# A minibinder for a Nitrososphaerota ferredoxin subunit

The binder covered a short strand and its neighbouring loops on the non-heme iron oxygenase ferredoxin subunit from Nitrososphaerota. This surface presented histidines, a tryptophan, a phenylalanine and a proline, along with a glutamate and a lysine.

Target sequence: MGKIFAGSASDFPEGSINQVTLDGRDIAIVNINGKYYAVDDTCTHAGASLAEGKIDGDNLVCGWHGAEFDCTTGKLAKFPAPIRDLTPYTIHEEDGNIYVEVL

Starting binder sequence: QSPKPLIIRVKSEKVAKLFVEKYKDLYNLEIRKDEDGDWYVWVYDEKLYDKDGKYRRELSKELHKYLKKLEEEN

Modelled complex:
């Protein structure tokens, strides 16, 4: 189990969704009210980047077709058909830096 | 073993109808409203999928671009 440096906290300002690629995985880093969350960046519906979408409350809203995922758990929050949940990742903030646990 | 529909969330019933009018000769489309009152267009056609059963990204992107245009205009 290892954590990977994702960037400086200043790279992930409040209200942002930013894609990073860590250990060959595209991960969306989300900052909601100063708290950081990480989930798969690839929407499980049609493969859009979730970082190109928007935040609505605790949900990531896919910019292409509007599927919503809870960024705190990765679970599908709203879509009229069952599509796979995202994988969530644990975030660590240390000394102004953001790290992601990739298992 | 039919492929799943491509499901597109749209801003309104008006946008859903315009989207369907544009593509009715190319795809089988249904307009649906969910229990929260949100509108969707369900698009069915085997041409939406590649040989591995994944959505063809270029077609999905094209549909998304047209949807964005409709929503900006309506």
């Amino acid at each position: 189990m290892g954590k990977i440096f994702a960037g400086s906290a200043s790279d992930f300002p409040e209200g942002s969704i930013n894609q990073v690629t860590l250990d060959g995985r595209d991960i969306a880093i989300v900052n909601i009210n100063g708290k950081y969350y990480a989930v798969d960046d690839t929407c499980t519906h049609a493969g859009a980047s979730l970082a190109e979408g928007k935040i609505d409350g605790d949900n990531l809203v896919c910019g292409w077709h509007g599927a919503e995922f809870d960024c705190t758990t990765g679970k599908l929050a709203k879509f009229p058909a069952p599509i796979r949940d995202l994988t969530p990742y644990t975030i660590h903030e240390e000394d102004g830096n953001i790290y992601v646990e990739v298992l | 073993q039919s492929p799943k529909p491509l499901i597109i969330r749209v801003k309104s019933e008006k946008v859903a109808k315009l989207f369907v009018e544009k593509y009715k000769d190319l795809y089988n489309l249904e307009i649906r409203k969910d229990e929260d009152g949100d509108w969707y267009v369900w698009v069915y056609d085997e041409k939406l999928y590649d040989k591995d059963g994944k959505y063809r990204r270029e077609l999905s992107k094209e549909l998304h671009k047209y949807l964005k245009k409709l929503e900006e205009e309506n």

At the start, the binder's first strand ran past target His45, His65 and Gly66. Its other strands faced target Lys78 and Pro80, and its second helix lay against target Trp64. All structures and binding effects here were computed and would need confirming by experiment. Each step made substitutions in the running best, and residues belong to the binder unless marked as the target's.

## 1. Position 7

Tryptophan went in place of Ile7, a first-strand residue that touched target Phe79 and Pro80 and made a backbone hydrogen bond to target His45. Predicted binding was weaker, and the starting design stayed. The complex could not be modelled reliably, though the large ring may have been too bulky here.

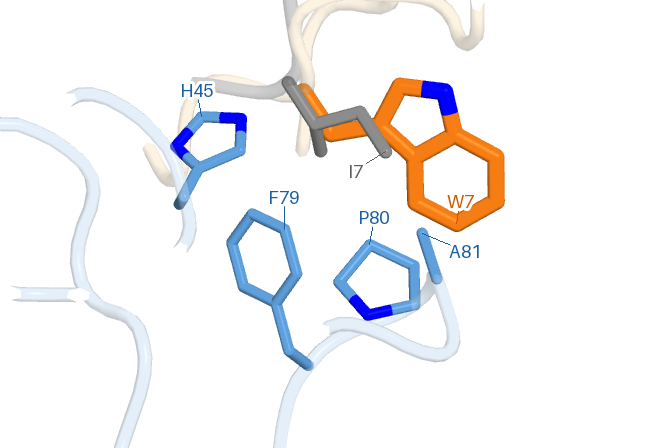
Tryptophan (orange) in place of Ile7 (gray), with target His45, Phe79 and Pro80 (blue). Each close-up shows one of several predicted models, with close polar atoms joined by dashes; the description keeps to bonds found in a majority of the models.

## 2. Position 40

The third strand received tryptophan in place of Tyr40, which rested on target Pro80. Predicted binding was stronger, making this the running best. Trp40 reached target Lys78 and Phe79 as well as Pro80, so its broader ring probably buried more nonpolar surface.

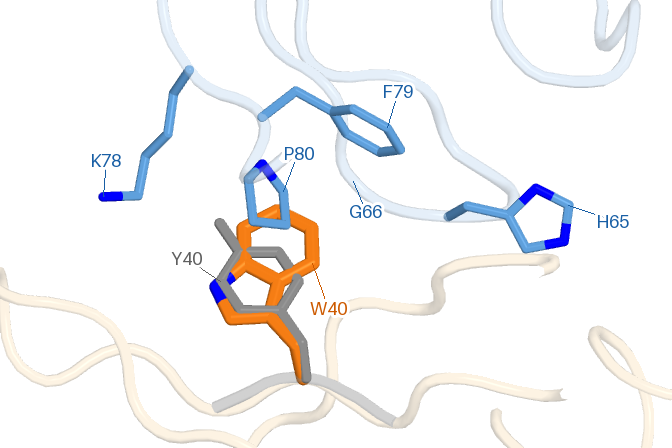
Tryptophan in place of Tyr40, with target Lys78, Phe79 and Pro80.

## 3. Positions 40 and 55

This step put leucine in place of Trp40, which covered target Lys78 through Pro80, and threonine in place of Tyr55, a loop residue against target His45 and Ala46. The pair was discarded with far weaker predicted binding. No dependable arrangement emerged, and the loss of either aromatic ring could have been responsible.

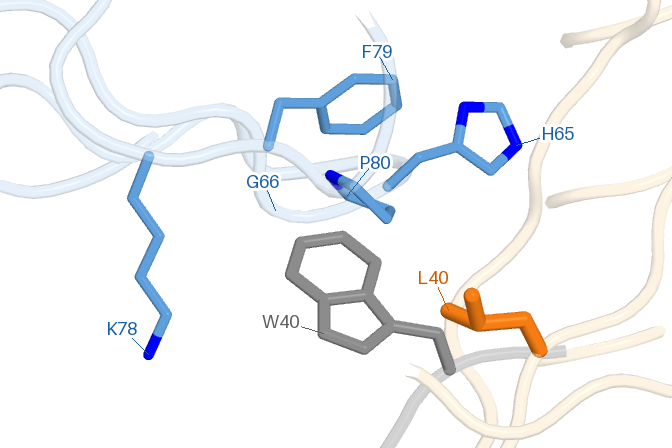
Leucine in place of Trp40, with target Lys78, Phe79 and Pro80.

## 4. Position 6

Histidine was tried in place of Leu6, which touched target His45 from the first strand. Predicted binding weakened, so leucine stayed. His6 kept that contact and also touched and hydrogen-bonded to target His65. The contacts did not explain the result, although burying a polar ring can cost more than a hydrogen bond repays.

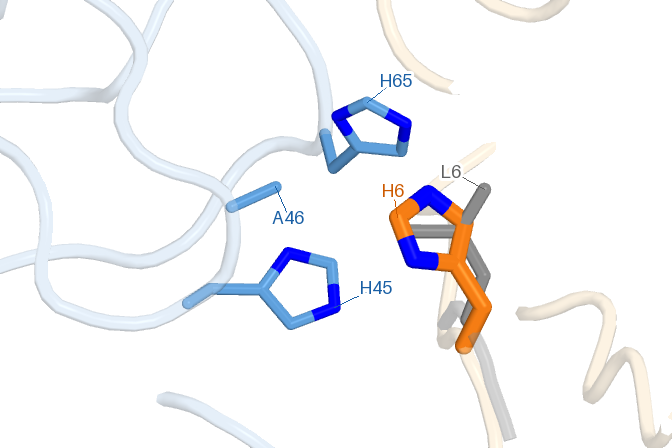
Histidine in place of Leu6, with target His45 and His65.

## 5. Positions 7 and 8

Methionine went in place of Ile7, which met target His45, Phe79 and Pro80, and serine in place of Ile8, which touched target His65. With weaker predicted binding, neither was kept. The binder's placement was uncertain, but removing two branched, strand-favoring residues may have loosened the first strand.

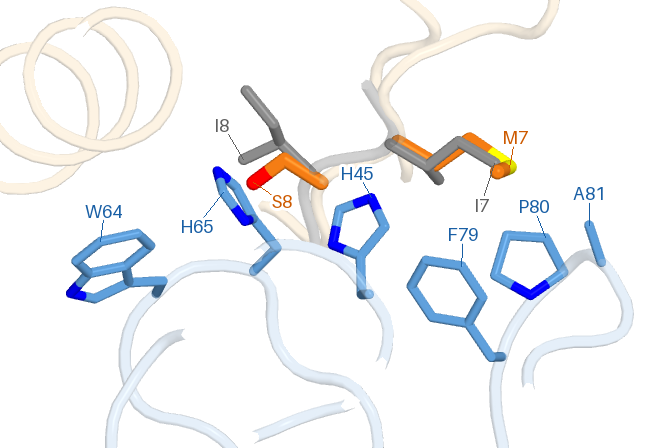
Methionine and serine in place of Ile7 and Ile8, with target His45, His65, Phe79 and Pro80.

## 6. Positions 9 and 42

The substitutions were leucine in place of Arg9 and methionine in place of Trp42. On the first strand, Arg9 hydrogen-bonded to the backbone of target His65 and Gly66 and formed a salt bridge with target Glu68, while lying near the like-charged target Lys78. Trp42, on the third strand, leaned on target Pro80. Predicted binding was much weaker, and both were dropped. Without a trustworthy model of the complex, lost charge pairing and lost ring packing both remained possible causes.

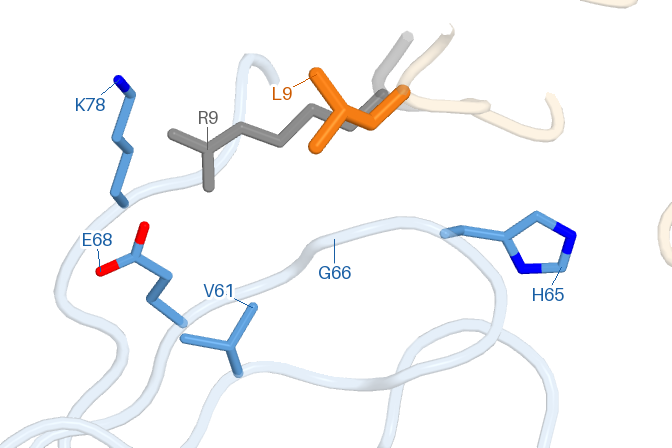
Leucine in place of Arg9, with target His65, Gly66, Glu68 and Lys78.

## 7. Positions 57 and 60

The second helix took tyrosine in place of Arg57 and aspartate in place of Ser60. Both old residues touched target Trp64, and Arg57 hydrogen-bonded to the backbone of target Gly47. Predicted binding became far stronger, and the pair entered the running best.

Tyr57 gave up that hydrogen bond but stayed against target Trp64. Asp60 touched target Trp64 and His65 and hydrogen-bonded to the latter. Elsewhere, Leu6 shifted from target His45 to His65, Trp40 gained target Gly66, and Ile8 and Tyr55 lost their packing on target His65 and His45, respectively. Aromatic packing and the new hydrogen bond may both have helped, but their effects were not separated.

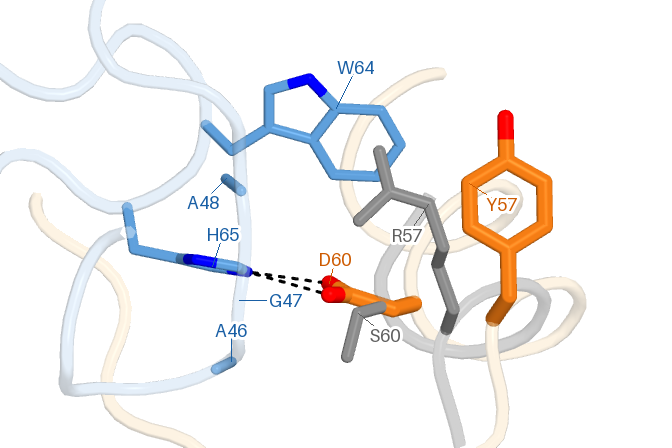
Tyrosine and aspartate in place of Arg57 and Ser60, with target Gly47, Trp64 and His65.

## 8. Positions 7 and 64

Valine was introduced in place of Ile7, still against target His45, Phe79 and Pro80, with tyrosine in place of His64, a second-helix residue on target Trp64. Far weaker predicted binding left the running best unchanged.

Val7 kept its packing but lost the backbone hydrogen bond to target His45, while Tyr64 added one to the backbone of target Gly63. Ile8 regained packing on target His65 as Asp60 lost it. Either substitution may have shifted how the binder sat.

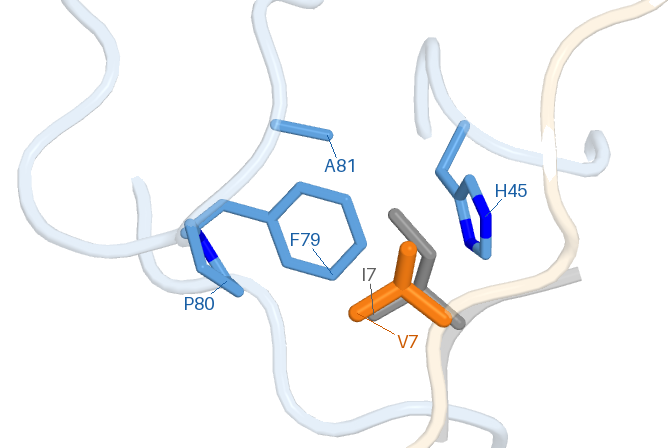
Valine in place of Ile7, with target His45, Phe79 and Pro80.

## 9. Positions 6 and 64

This step combined serine in place of Leu6, which now touched target His65, with phenylalanine in place of His64, beside target Trp64. Predicted binding was much weaker, and neither carried forward.

Ser6 hydrogen-bonded to target His65, which Ile8 also touched again, and Phe64 met target Gly63 and Trp64. However, Trp40 lost target Gly66 and Asp60 lost target Trp64, suggesting that the new contacts came at the expense of the wider fit.

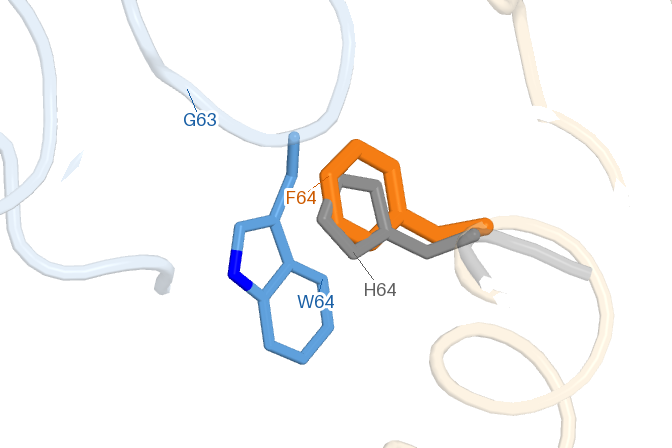
Phenylalanine in place of His64, with target Gly63 and Trp64.

## 10. Position 4

Proline went in place of Lys4, a loop residue with no lasting hold on the target. Predicted binding turned far weaker, so lysine remained. Pro4 made no persistent contact either, but Asp60 lost its packing on target His65. Local contacts offered no explanation, though proline may have constrained the backbone leading into the first strand.

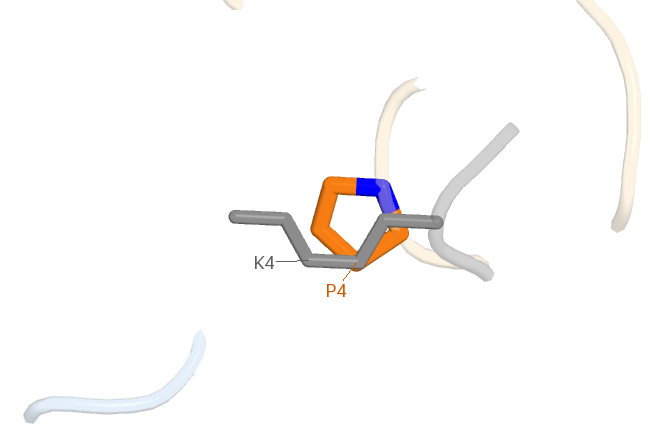
Proline in place of Lys4, with no target residue near enough to draw.

## 11. Positions 9 and 60

The binder received proline in place of Arg9, which engaged target His65, Gly66 and Glu68, and glutamate in place of Asp60, which met target Trp64 and His65. The result, far weaker predicted binding, excluded both.

Pro9 only touched target His65, while Glu60 kept its hydrogen bond to that residue but no longer packed against it. Ile7 lost target Pro80, and Asp34 and Asp36 lost their salt bridges to target Lys78. Proline lacks both a charge and a backbone NH, so it plausibly disrupted the strand pairing, though glutamate may have contributed.

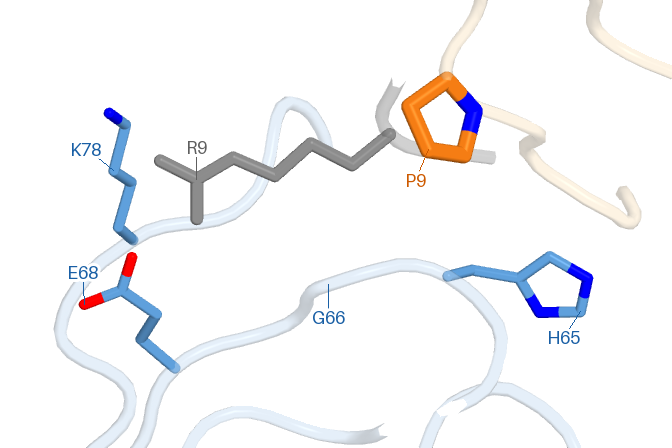
Proline in place of Arg9, with target His65, Gly66 and Glu68.

## 12. Positions 9 and 40

Leucine in place of Arg9, the partner of target His65, Gly66 and Glu68, came with tyrosine in place of Trp40, which covered target Gly66 and Lys78 through Pro80. Predicted binding was far weaker, and the running best stood. No reliable complex emerged. Tyr40 had supported an interface in the starting design, so suspicion fell more on losing arginine, although both probably mattered.

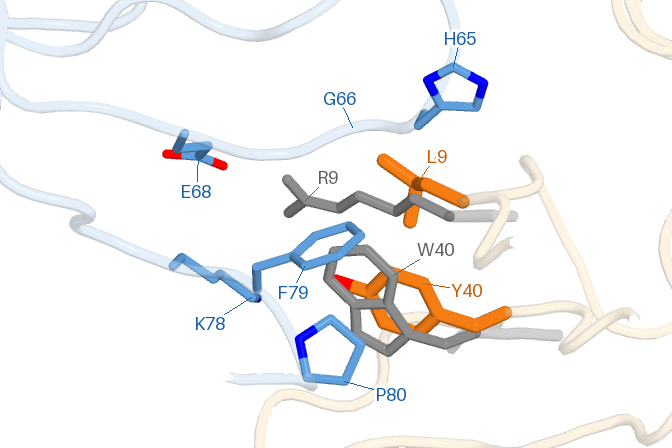
Leucine and tyrosine in place of Arg9 and Trp40, with target Gly66, Glu68, Lys78 and Pro80.

## 13. Position 3

Asparagine was tried in place of Pro3, a loop residue without consistent target contact. Predicted binding was essentially unchanged, and proline was retained. Asn3 did not engage the target either, consistent with a position outside the interface.

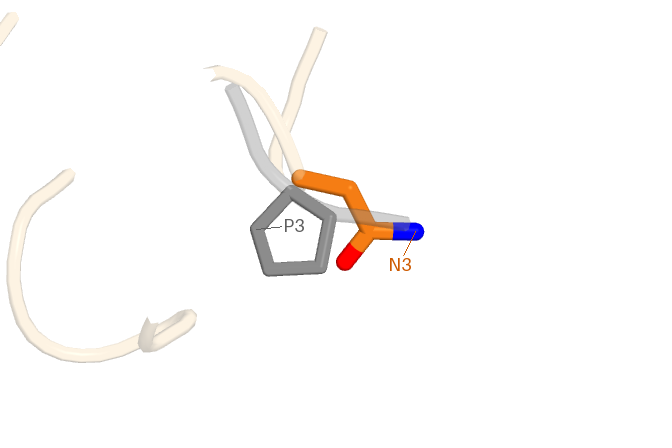
Asparagine in place of Pro3, with no target residue near enough to draw.

## 14. Positions 42 and 57

This step put phenylalanine in place of Trp42, on target Pro80, and isoleucine in place of Tyr57, on target Trp64. Predicted binding came out weaker, so both were set aside. Phe42 still touched target Pro80, whereas Ile57 had no steady partner. The lost helix contact was a plausible cause, but so was the smaller ring at 42.

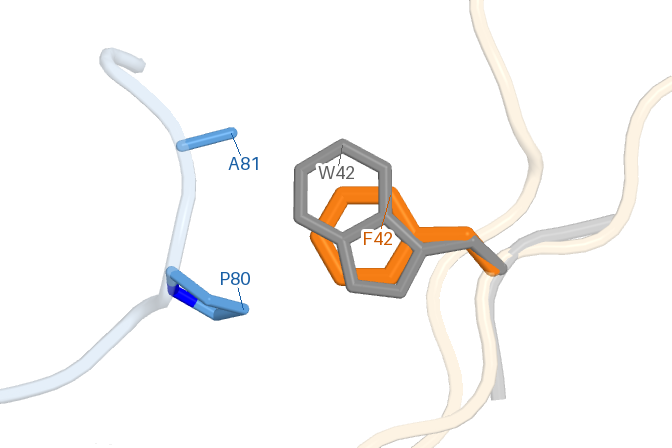
Phenylalanine in place of Trp42, with target Pro80 and Ala81.

## 15. Positions 45 and 55

Two loop sites changed, with glycine in place of Asp45, which had no regular target contact, and proline in place of Tyr55, which touched target Ala46. Stronger predicted binding carried both into the running best. Pro55 still touched target Ala46 and Gly45 gained no partner, so contacts did not account for the gain. Either residue may have suited its loop's shape better.

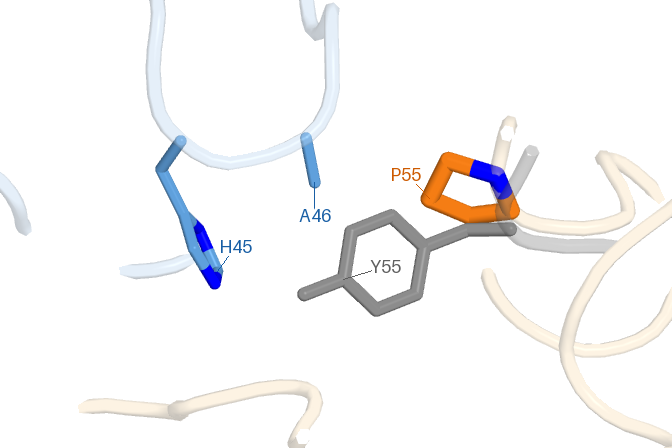
Proline in place of Tyr55, with target His45 and Ala46.

## 16. Positions 8 and 9

Glutamine went in place of Ile8, which only grazed target Trp64 and His65, and lysine in place of Arg9, still engaged with target His65, Gly66 and Glu68. Predicted binding was much weaker, and neither was adopted.

Gln8 brushed target His65. Lys9 kept the backbone pairing with that residue but lost the hydrogen bond to target Gly66 and the salt bridge to target Glu68. This suggested that arginine's reach and forked tip mattered beyond its charge, although glutamine's effect was not isolated.

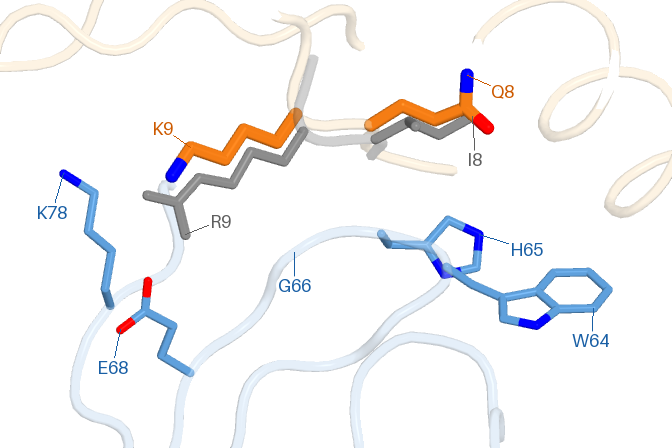
Glutamine and lysine in place of Ile8 and Arg9, with target His65, Gly66 and Glu68.

## The resulting design

The best design came from step 15 and carried Trp40, Gly45, Pro55, Tyr57 and Asp60. Its predicted binding was far stronger than the starting binder's, and its interface was modelled with confidence.

Final binder sequence: QSPKPLIIRVKSEKVAKLFVEKYKDLYNLEIRKDEDGDWWVWVYGEKLYDKDGKPRYELDKELHKYLKKLEEEN

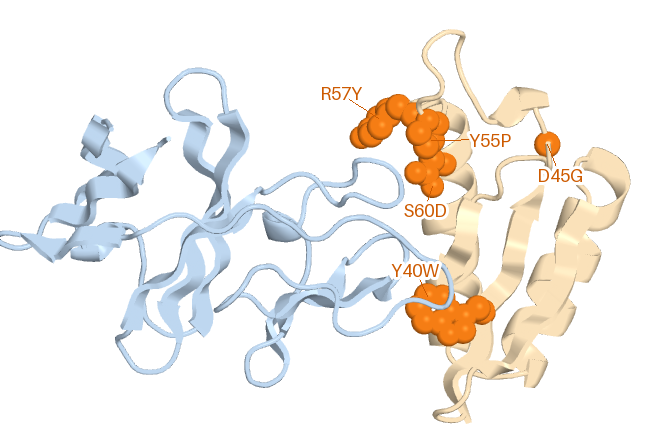
The whole final complex, with the target pale blue, the binder pale orange and the side chains that differ from the start as orange spheres.

## What this target wants from a binder

On the first strand, the predictions favored leucine at 6 beside target His65, isoleucine at 7 against target Phe79 and Pro80, and arginine at 9 reaching target Gly66 and Glu68. Tryptophan at 40, spread over target Lys78 through Pro80, was the only gain traced to a single substitution. The favored design also kept Trp42 on target Pro80 and the untested Asp34, Asp36 and Asp38 around target Lys78.

Around target Trp64, the predictions favored aromatic Tyr57 together with short, acidic Asp60, which hydrogen-bonded to target His65. Lys61 and His64 completed that patch. In the loops, Gly45 and Pro55 were favored as a pair.

The predictions argued against proline at 4, histidine at 6 and tryptophan at 7. They also disfavored every variant that replaced Ile8, Arg9, Trp40, Trp42 or His64, although those substitutions always came in pairs and their individual costs remained uncertain.